# A nanobody against an EthD domain-containing protein

The target is an EthD domain-containing protein from an Acidobacteriota bacterium, possibly a single domain of it.

Target sequence: MCYNHEKNNGGNIMYVIRNVFKCKPGKAKAAIDKFKAAHALMSDMNLGERILVDEVASFWTVVVEVTVDDLAAFGQAMQDRGSREDVQSAMSGYMDLVDSGYREVFRVA

Starting nanobody (VHH) sequence: EVQLVESGGGVVQPGGSLRLSCVASRILVSLVHMAWYRQTPGNQRDWLATILAPGFIEYADSVKGRFTVSRDNAKNTVYLQMNSLRPEDTALYYCRDMKDSYWGQGTLVTVSS

Computed backbone of the complex, before any changes:
Amino acid sequence: MCYNHEKNNGGNIMYVIRNVFKCKPGKAKAAIDKFKAAHALMSDMNLGERILVDEVASFWTVVVEVTVDDLAAFGQAMQDRGSREDVQSAMSGYMDLVDSGYREVFRVA
Amino acid sequence: EVQLVESGGGVVQPGGSLRLSCVASRILVSLVHMAWYRQTPGNQRDWLATILAPGFIEYADSVKGRFTVSRDNAKNTVYLQMNSLRPEDTALYYCRDMKDSYWGQGTLVTVSS
């Protein structure tokens, strides 16, 4: 199933997915570069992601946000892409950059 | 009260294969960052593989090409397919929720002739 974010804003419930990454000191830029490279290989999904960094927050925090209308379909589509060898190569070395992380999912009121 | 339950461990000959499962409750595996680790007696847990919530995957060099992580959202399960097993892969294998360091109880893999 191919996810397309560009459609329809009438009547759909929307969710904001915030993936929070707690990077090692000085490694946030490198982590962002990996996320951008991986997302570029998935351009057919039209992710529309926003990458946020700490302005006044815990140091070395990177947040990758996407807004979706179907959590399960999006999750499956991302899993399908994430298993590709080119995407794995773009993410290689991630564990050297990030200590921990968590995800939050909000429903748009 | 996140719970992670590993299974699929056992005894296998060198060159053999096993598939480990990690069944999660009170979280959705499609929405969390999950990782596999292993531990031998007297040593720290060694990282093996990560599958991030967006679906990005990374492997430790020691297992790249032999191990494959995947997940099945309908069964709320993360898998570790282990091929070309070696005696040094003998360990207790754990899955982990990377947010709050929830760990399973582990499943034992023994590779011996």
């Amino acid at each position: 199933m191919c996810y397309n974010h560009e459609k329809n804003n009438g009547g759909n419930i929307m969710y904001v997915i915030r993936n929070v990454f707690k990077c090692k000191p000085g490694k946030a830029k490198a982590a962002i570069d990996k996320f951008k490279a991986a997302h570029a290989l998935m351009s057919d999904m039209n992710l529309g992601e926003r990458i946020l960094v700490d302005e006044v927050a815990s140091f070395w925090t990177v947040v990758v946000e996407v807004t979706v209308d179907d959590l399960a379909a999006f999750g499956q589509a991302m899993q399908d892409r994430g298993s590709r060898e080119d995407v794995q190569s773009a993410m290689s070395g991630y564990m050297d950059l990030v200590d921990s992380g968590y995800r939050e999912v909000f429903r748009v009121a | 009260e996140v719970q992670l339950v590993e299974s699929g461990g056992g005894v296998v000959q060198p060159g053999g294969s096993l598939r480990l499962s990690c069944v999660a409750s009170r979280i959705l595996v499609s929405l969390v960052h999950m990782a596999w680790y292993r531990q031998t007696p007297g040593n720290q847990r060694d990282w093996l593989a990560t599958i991030l919530a967006p679906g990005f995957i990374e492997y430790a060099d020691s297992v790249k090409g032999r191990f494959t992580v995947s997940r099945d959202n309908a069964k709320n399960t993360v898998y570790l397919q282990m091929n070309s097993l070696r005696p040094e892969d003998t360990a207790l294998y754990y899955c982990r929720d990377m947010k709050d360091s929830y760990w399973g109880q582990g499943t034992l893999v023994t590779v011996s002739s």

Residues are numbered sequentially along each chain, not by an antibody scheme. All structures and outcomes here are computed, and none is measured.

The target's site combines helices, carrying Met42, Met78, Met91, Tyr94 and Met95, with a short loop at Ser92 and Gly93 and strands that include Asn19, Phe21 and Asp99 through Arg103. The starting binder sets its Phe56 among the helices and its Glu58 beside the loop, while its CDR1 and CDR3 reach the strands. Each mutant is built from the running best and compared with it.

## 1. Y59L

Y59L is worth a look because it leaves predicted binding about the same. Tyrosine and leucine at this CDR2 position both merely graze the target's Gln88, so the ring seems to contribute little. The starting design remains the running best.

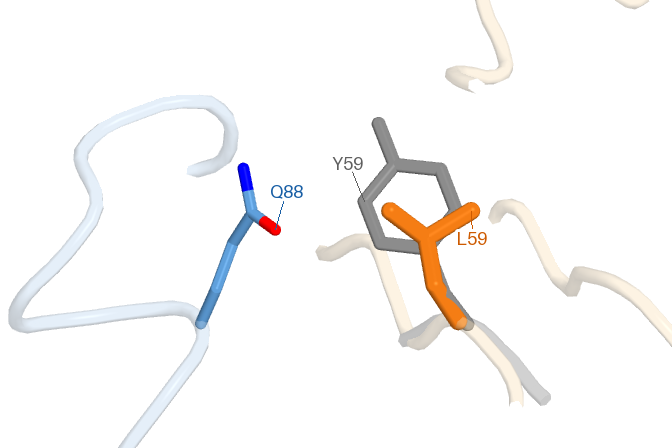
Y59L beside target Gln88, with the old side chain gray, the new one orange and the target blue. Here and below, any dashes link polar atoms that lie close in one sampled model; the discussion ignores those that don't recur across predictions.

## 2. M98Y

In terms of predicted binding, M98Y makes the binder inferior to the running best. Met98 in CDR3 rests against the target's Met95, whereas the mutant cannot be placed reliably. A rigid ring may need more room than flexible methionine does. The mutation is dropped.

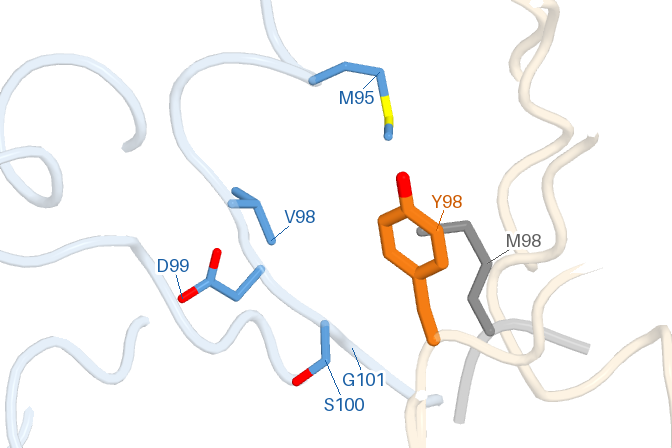
M98Y with target Met95, Val98, Asp99, Ser100 and Gly101.

## 3. P54S, I57L and E58D

If the binder is given P54S, I57L and E58D, it is expected to bind better. In CDR2, Ser54 trades proline's packing on target Asn19 for glancing contacts, and Leu57 keeps target Gln88 but leaves Gly82 and Ser83. Asp58, like the longer glutamate, hydrogen-bonds to the target backbone at Gly93, Tyr94 and Met95.

New hydrogen bonds join binder His33 to target Tyr94 and binder Lys64 to target Ser92. The binder may be seated more favorably, though no single mutation can take the credit. All three are carried forward.

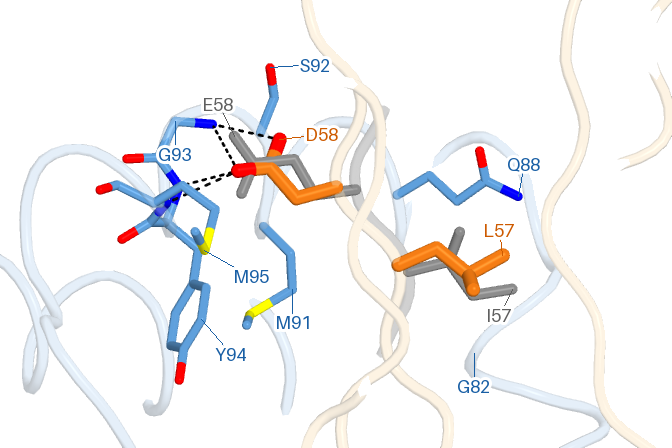
E58D and I57L with target Gly82, Gln88 and Met91 through Met95.

## 4. H33E, A53F and S54R

The combination of H33E, A53F and S54R deserves attention because it greatly impairs predicted binding. In the running best, His33 of CDR1 lies against target Phe21, Tyr94 and Gly101, while binder Ala53 and Ser54 brush target Arg103. The mutant has no dependable pose, so its contacts cannot show which change is responsible. None is kept.

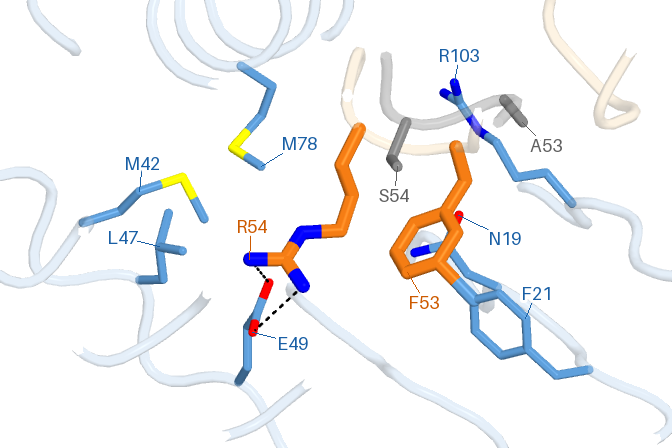
S54R and A53F with target residues including Asn19, Phe21, Met78 and Arg103.

## 5. H33K

For binding the target, H33K is predicted to make the binder far inferior to the running best. It removes the ring that hydrogen-bonds to target Tyr94, and no reliable complex emerges. A long, positively charged side chain probably fits poorly between that tyrosine and the neighboring strand. Histidine stays.

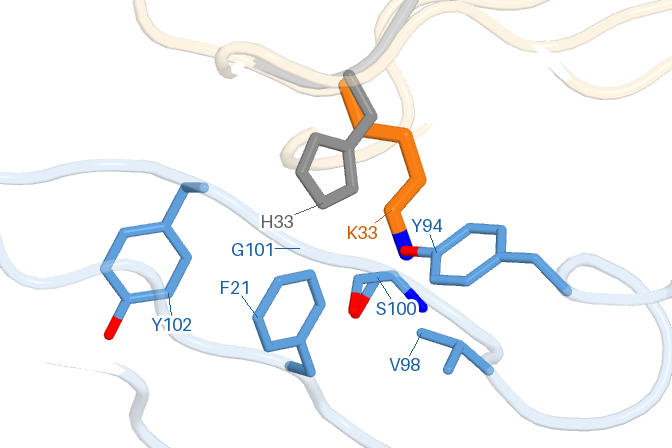
H33K, laid onto the earlier design's pose, with target residues including Phe21, Tyr94 and Gly101.

## 6. M98G

Given M98G, the binder is expected to bind the target better. Packing against target Met95 gives way to a backbone-to-backbone hydrogen bond with target Gly101. Binder His33 also gains contact with target Ser100, and binder Leu52 replaces it against target Phe21.

Removing the side chain plausibly lets CDR3 approach the strand, which fits the poorer result with bulky tyrosine. Gly98 joins the running best.

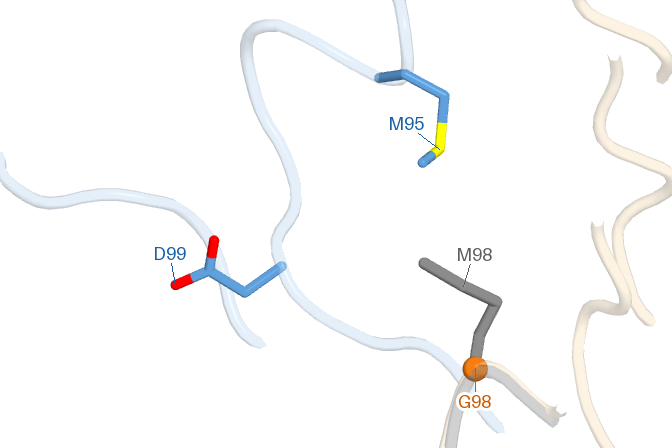
M98G with target Met95 and Asp99.

## 7. S54R

S54R merits a look because, on its own, it severely weakens modelled binding. Binder Ser54 only skims target Asn19, Met78 and Arg103, yet the arginine mutant cannot be positioned with confidence and is discarded. Crowding, or repulsion from target Arg103, may be the cause. A lightly engaged position does not necessarily have room to spare.

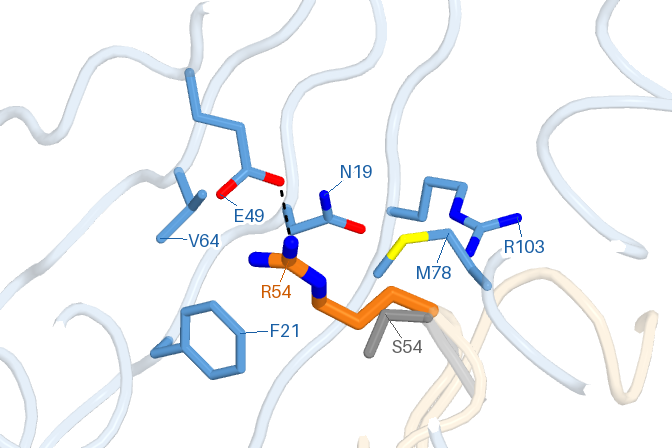
S54R with target residues including Asn19, Glu49, Met78 and Arg103.

## 8. D58K and Y59F

In computed binding, D58K with Y59F leaves the binder far below the running best. The mutant's placement is uncertain, and neither change is kept. Binder Asp58 presumably accepts hydrogen bonds from backbone NH groups of target Gly93 through Met95, which lysine's side chain cannot do. Binder Tyr59 now rests on target Gln88, but its earlier tolerance of leucine makes the charge reversal the likelier cause.

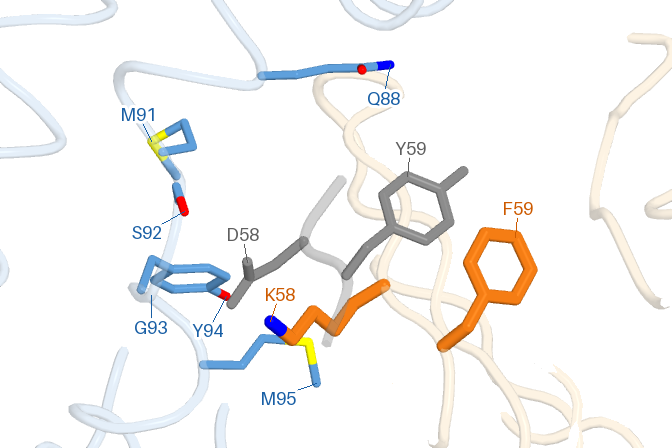
D58K and Y59F with target Gln88 and Met91 through Met95.

## 9. F56W

If the binder receives F56W, it is predicted to bind far worse. Binder Phe56 occupies a largely hydrophobic pocket formed by target Ala38, His39, Met42, Met78, Val87 and Met91. Tryptophan yields no trustworthy pose, suggesting that its larger ring system exceeds the space. Phenylalanine is retained.

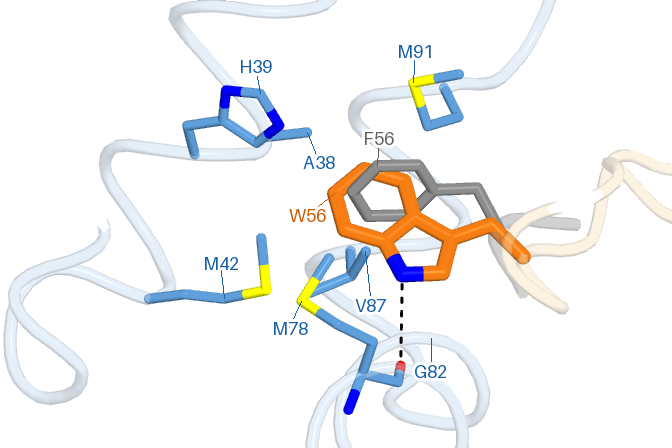
F56W with target residues including His39, Met42, Met78 and Met91.

## 10. H33L, F56V and D58S

H33L, F56V and D58S are of interest because together they sharply reduce predicted binding. Leucine cannot reproduce histidine's hydrogen bond to target Tyr94, valine offers the pocket less surface, and serine lacks the carboxylate that meets the target backbone. Any of these could matter, and the mutant gives no reliable structure to distinguish them. It is set aside.

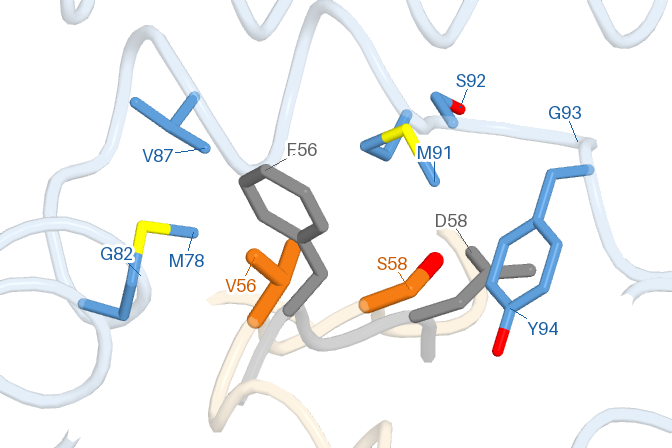
F56V and D58S with target residues including Met78, Val87, Met91 and Gly93.

## 11. H33D and S101G

As far as predicted binding goes, H33D with S101G makes the binder far superior to the running best. Binder Asp33 preserves the hydrogen bond to target Tyr94 and the backbone pairing with target Gly101. The backbones of binder Gly98 and Lys99 gain hydrogen bonds to target Ser100, while binder Leu52 leaves target Phe21.

The binder's own residue 101, in CDR3, makes no steady target contact before or after. A compact aspartate may let CDR3 settle closer, or glycine may ease the loop's conformation, but their effects are not separated. Both are carried forward.

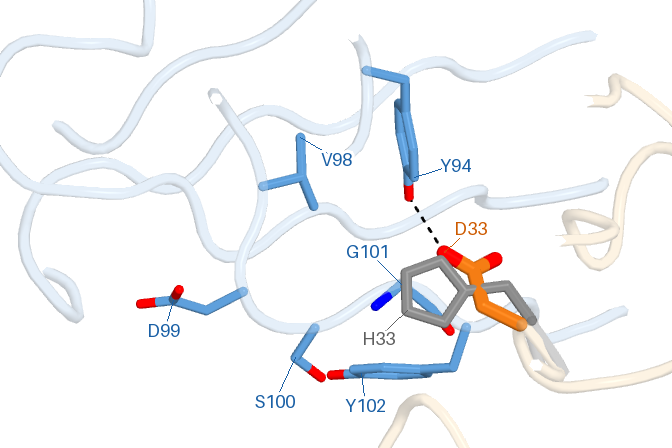
H33D with target Tyr94 and Val98 through Tyr102.

## 12. S54P, D58E and G98M

With S54P, D58E and G98M, the binder is expected to bind far worse. These reversions alter binder Asp58 and Gly98, which hydrogen-bond to the target's loop and strand respectively, and the pose becomes uncertain. The loss agrees with the earlier gains, although the contacts do not explain why residues accommodated in the starting design are so disruptive here. The running best stands.

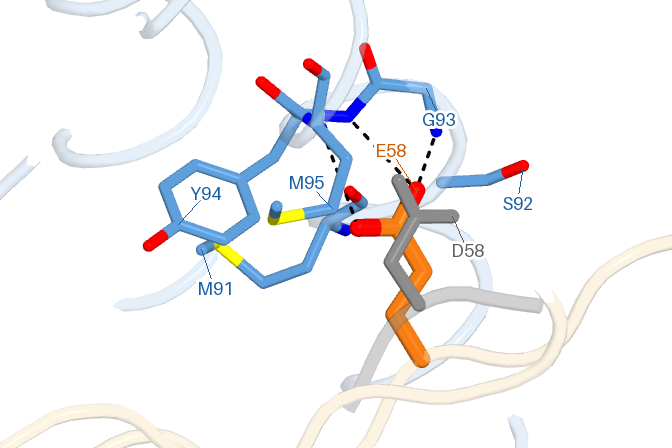
D58E with target Met91 through Met95.

## 13. L52Y and D58L

The pair L52Y and D58L is worth examining because it strongly impairs computed binding. Tyrosine adds bulk where binder Leu52 meets target Tyr94, and leucine at binder position 58 has no side-chain acceptor for the target backbone. Either could account for the absence of a convincing complex, and both are dropped.

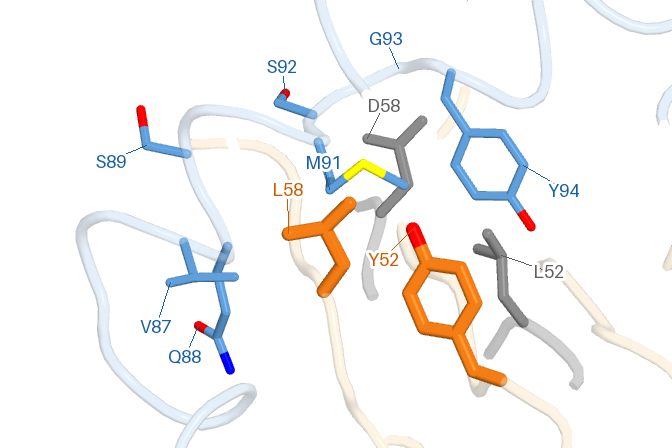
D58L and L52Y with target residues including Gln88, Ser92, Gly93 and Tyr94.

## 14. A53S and G55L

In terms of modelled binding, A53S with G55L makes the binder inferior to the running best. Binder Ser53 still lies against target Arg103. Binder Leu55 reaches target Met42, Met78 and Met91, where glycine only grazed Gly82.

However, the binder shifts. Its Asp33 and Leu52 gain strand contacts but lose their hold on target Tyr94, including the aspartate's hydrogen bond. The added hydrophobic packing apparently fails to repay that loss, and the pair is not kept.

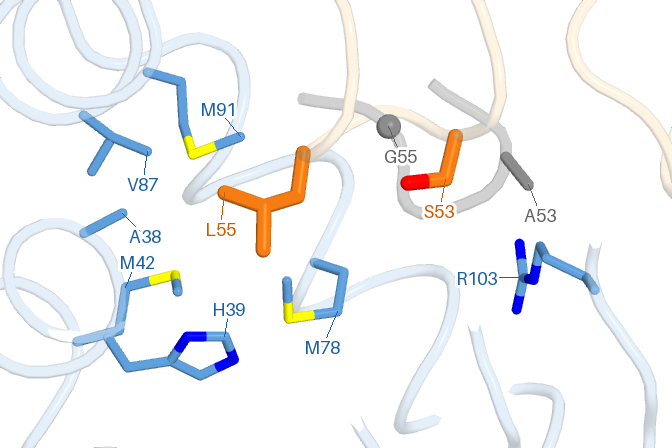
G55L and A53S with target residues including Met42, Met78, Met91 and Arg103.

## 15. L31V, D33E and Y59P

If given L31V, D33E and Y59P, the binder is predicted to bind far worse. Val31 in CDR1 keeps the backbone pairing with target Arg103 but loses leucine's packing. Binder Glu33 retains aspartate's contacts and adds a hydrogen bond to the backbone of target Gly101, while binder Pro59 still just brushes target Gln88.

Despite some gains elsewhere, binder Asp58 loses packing on target Ser92 and Gly93, and binder Gly98 loses its bond to target Ser100. Proline may distort CDR2, or the longer acid may displace CDR3. None of the mutations is retained.

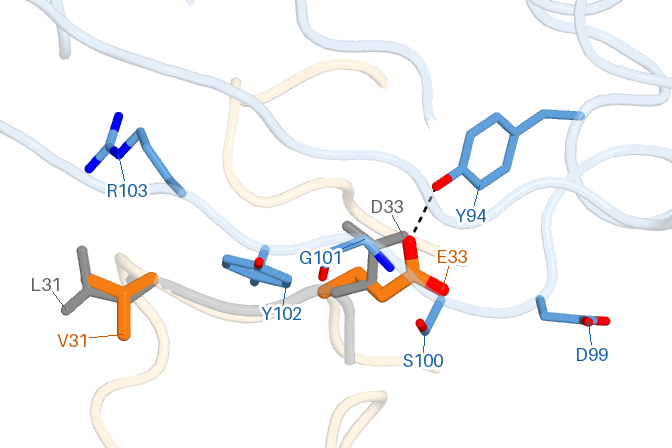
D33E and L31V with target Tyr94 and Asp99 through Arg103.

## 16. L31V and D33F

L31V with D33F deserves a look because it greatly lowers predicted binding. Valine again gives up packing on target Arg103. Binder Phe33 spreads across target Tyr94, Met95 and Asp99 through Gly101, but the hydrogen bonds made by Asp33 disappear, as do those from CDR3 to target Ser100. Broader contact seems a poor substitute for this polar network, though valine may share the blame. Both are discarded.

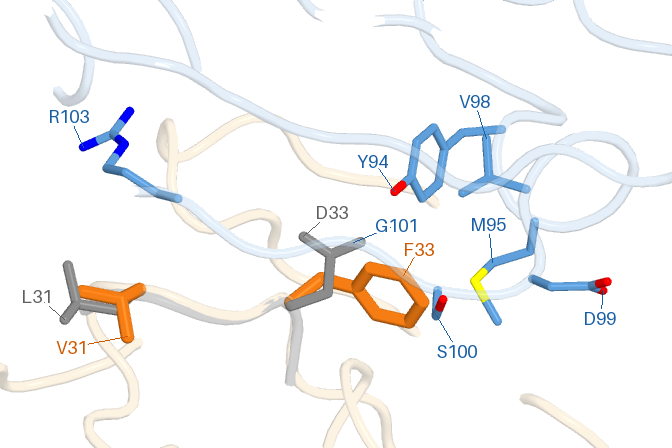
D33F and L31V with target residues including Tyr94, Met95, Ser100 and Arg103.

## 17. T50F, L52W and D58Y

For binding the target, T50F, L52W and D58Y are expected to leave the binder far inferior to the running best. Binder Thr50, Leu52 and Asp58 fit around target Tyr94 and Met95, and their aromatic replacements give no well-defined pose. Crowding and loss of the carboxylate are both plausible causes. The running best is unchanged.

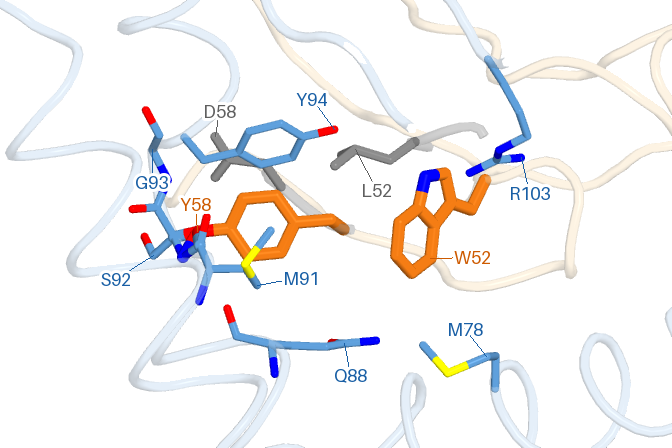
D58Y and L52W with target residues including Met91, Ser92, Gly93 and Tyr94.

## 18. D58S

If the binder carries D58S alone, it is predicted to bind far worse. Serine hydrogen-bonds to the backbone of target Met91 in place of Gly93, Tyr94 and Met95. The effects spread: binder Lys64 and Gly98 lose their bonds to target Ser92 and Ser100, and binder Asp33 no longer packs against target Tyr94. The carboxylate thus appears to help align the wider interface, and it stays.

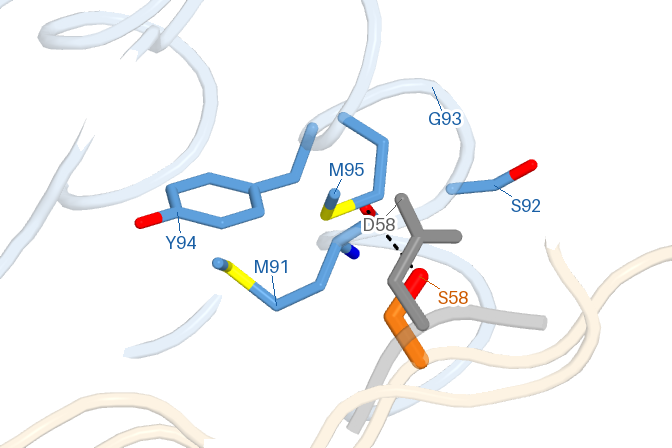
D58S with target Met91 through Met95.

## 19. V32F and F56D

V32F with F56D is worth noting because it severely impairs modelled binding. Val32 in CDR1 makes only slight contact with target Gly101 and Tyr102, whereas binder Phe56 fills the helical pocket. Burying a charge among methionines is probably costly, but the mutant has no reliable pose, and added bulk in CDR1 could also contribute. Neither change is kept.

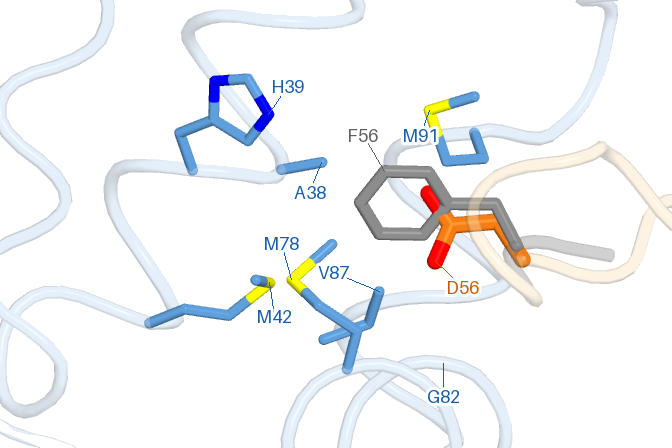
F56D, laid onto the earlier design's pose, with target residues including Met42, Met78, Val87 and Met91.

## The final design and what the target favors

The best design is mutant 11, which carries H33D, P54S, I57L, E58D, M98G and S101G. It is predicted to bind far better than the starting design, and its interface is modelled with confidence.

Final sequence: EVQLVESGGGVVQPGGSLRLSCVASRILVSLVDMAWYRQTPGNQRDWLATILASGFLDYADSVKGRFTVSRDNAKNTVYLQMNSLRPEDTALYYCRDGKDGYWGQGTLVTVSS

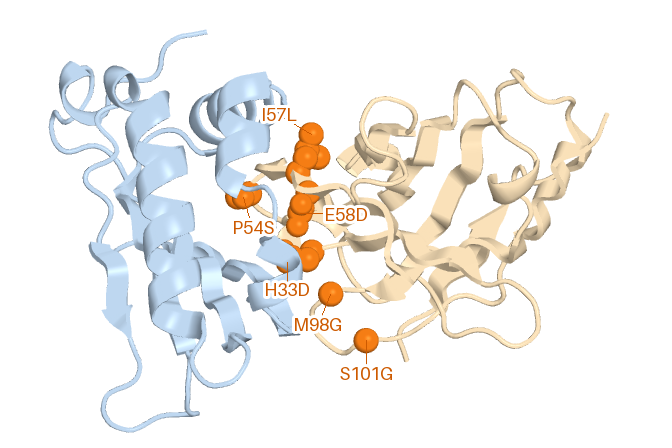
The final complex, with the target pale blue, the binder pale orange and side chains that differ from the start as orange spheres.

The predictions favor a hydrophobic anchor and a polar anchor in CDR2. Binder position 56 suits phenylalanine, which fills the methionine-rich pocket where even tryptophan fares badly. Position 58 suits a carboxylate, aspartate in the best design, directed at the target backbone from Gly93 to Met95. Nearby, binder Trp47 and Thr50 cover target Met95, binder Leu52 meets target Tyr94, and binder Lys64 bonds to target Ser92.

Along the target's strand, the predictions favor compact residues and backbone hydrogen bonds. Binder position 33 suits a short polar side chain that bonds to target Tyr94, with aspartate doing best in the company of binder Gly101. Glycine suits binder position 98, and binder Leu31 supplies both packing and backbone pairing at target Arg103.

They disfavor lysine at binder position 33, arginine at 54, bulk at 98 and loss of the acid at 58. Extra hydrophobic contact also appears to be a poor trade when it costs the hydrogen bonds to target Tyr94 and the adjoining strand.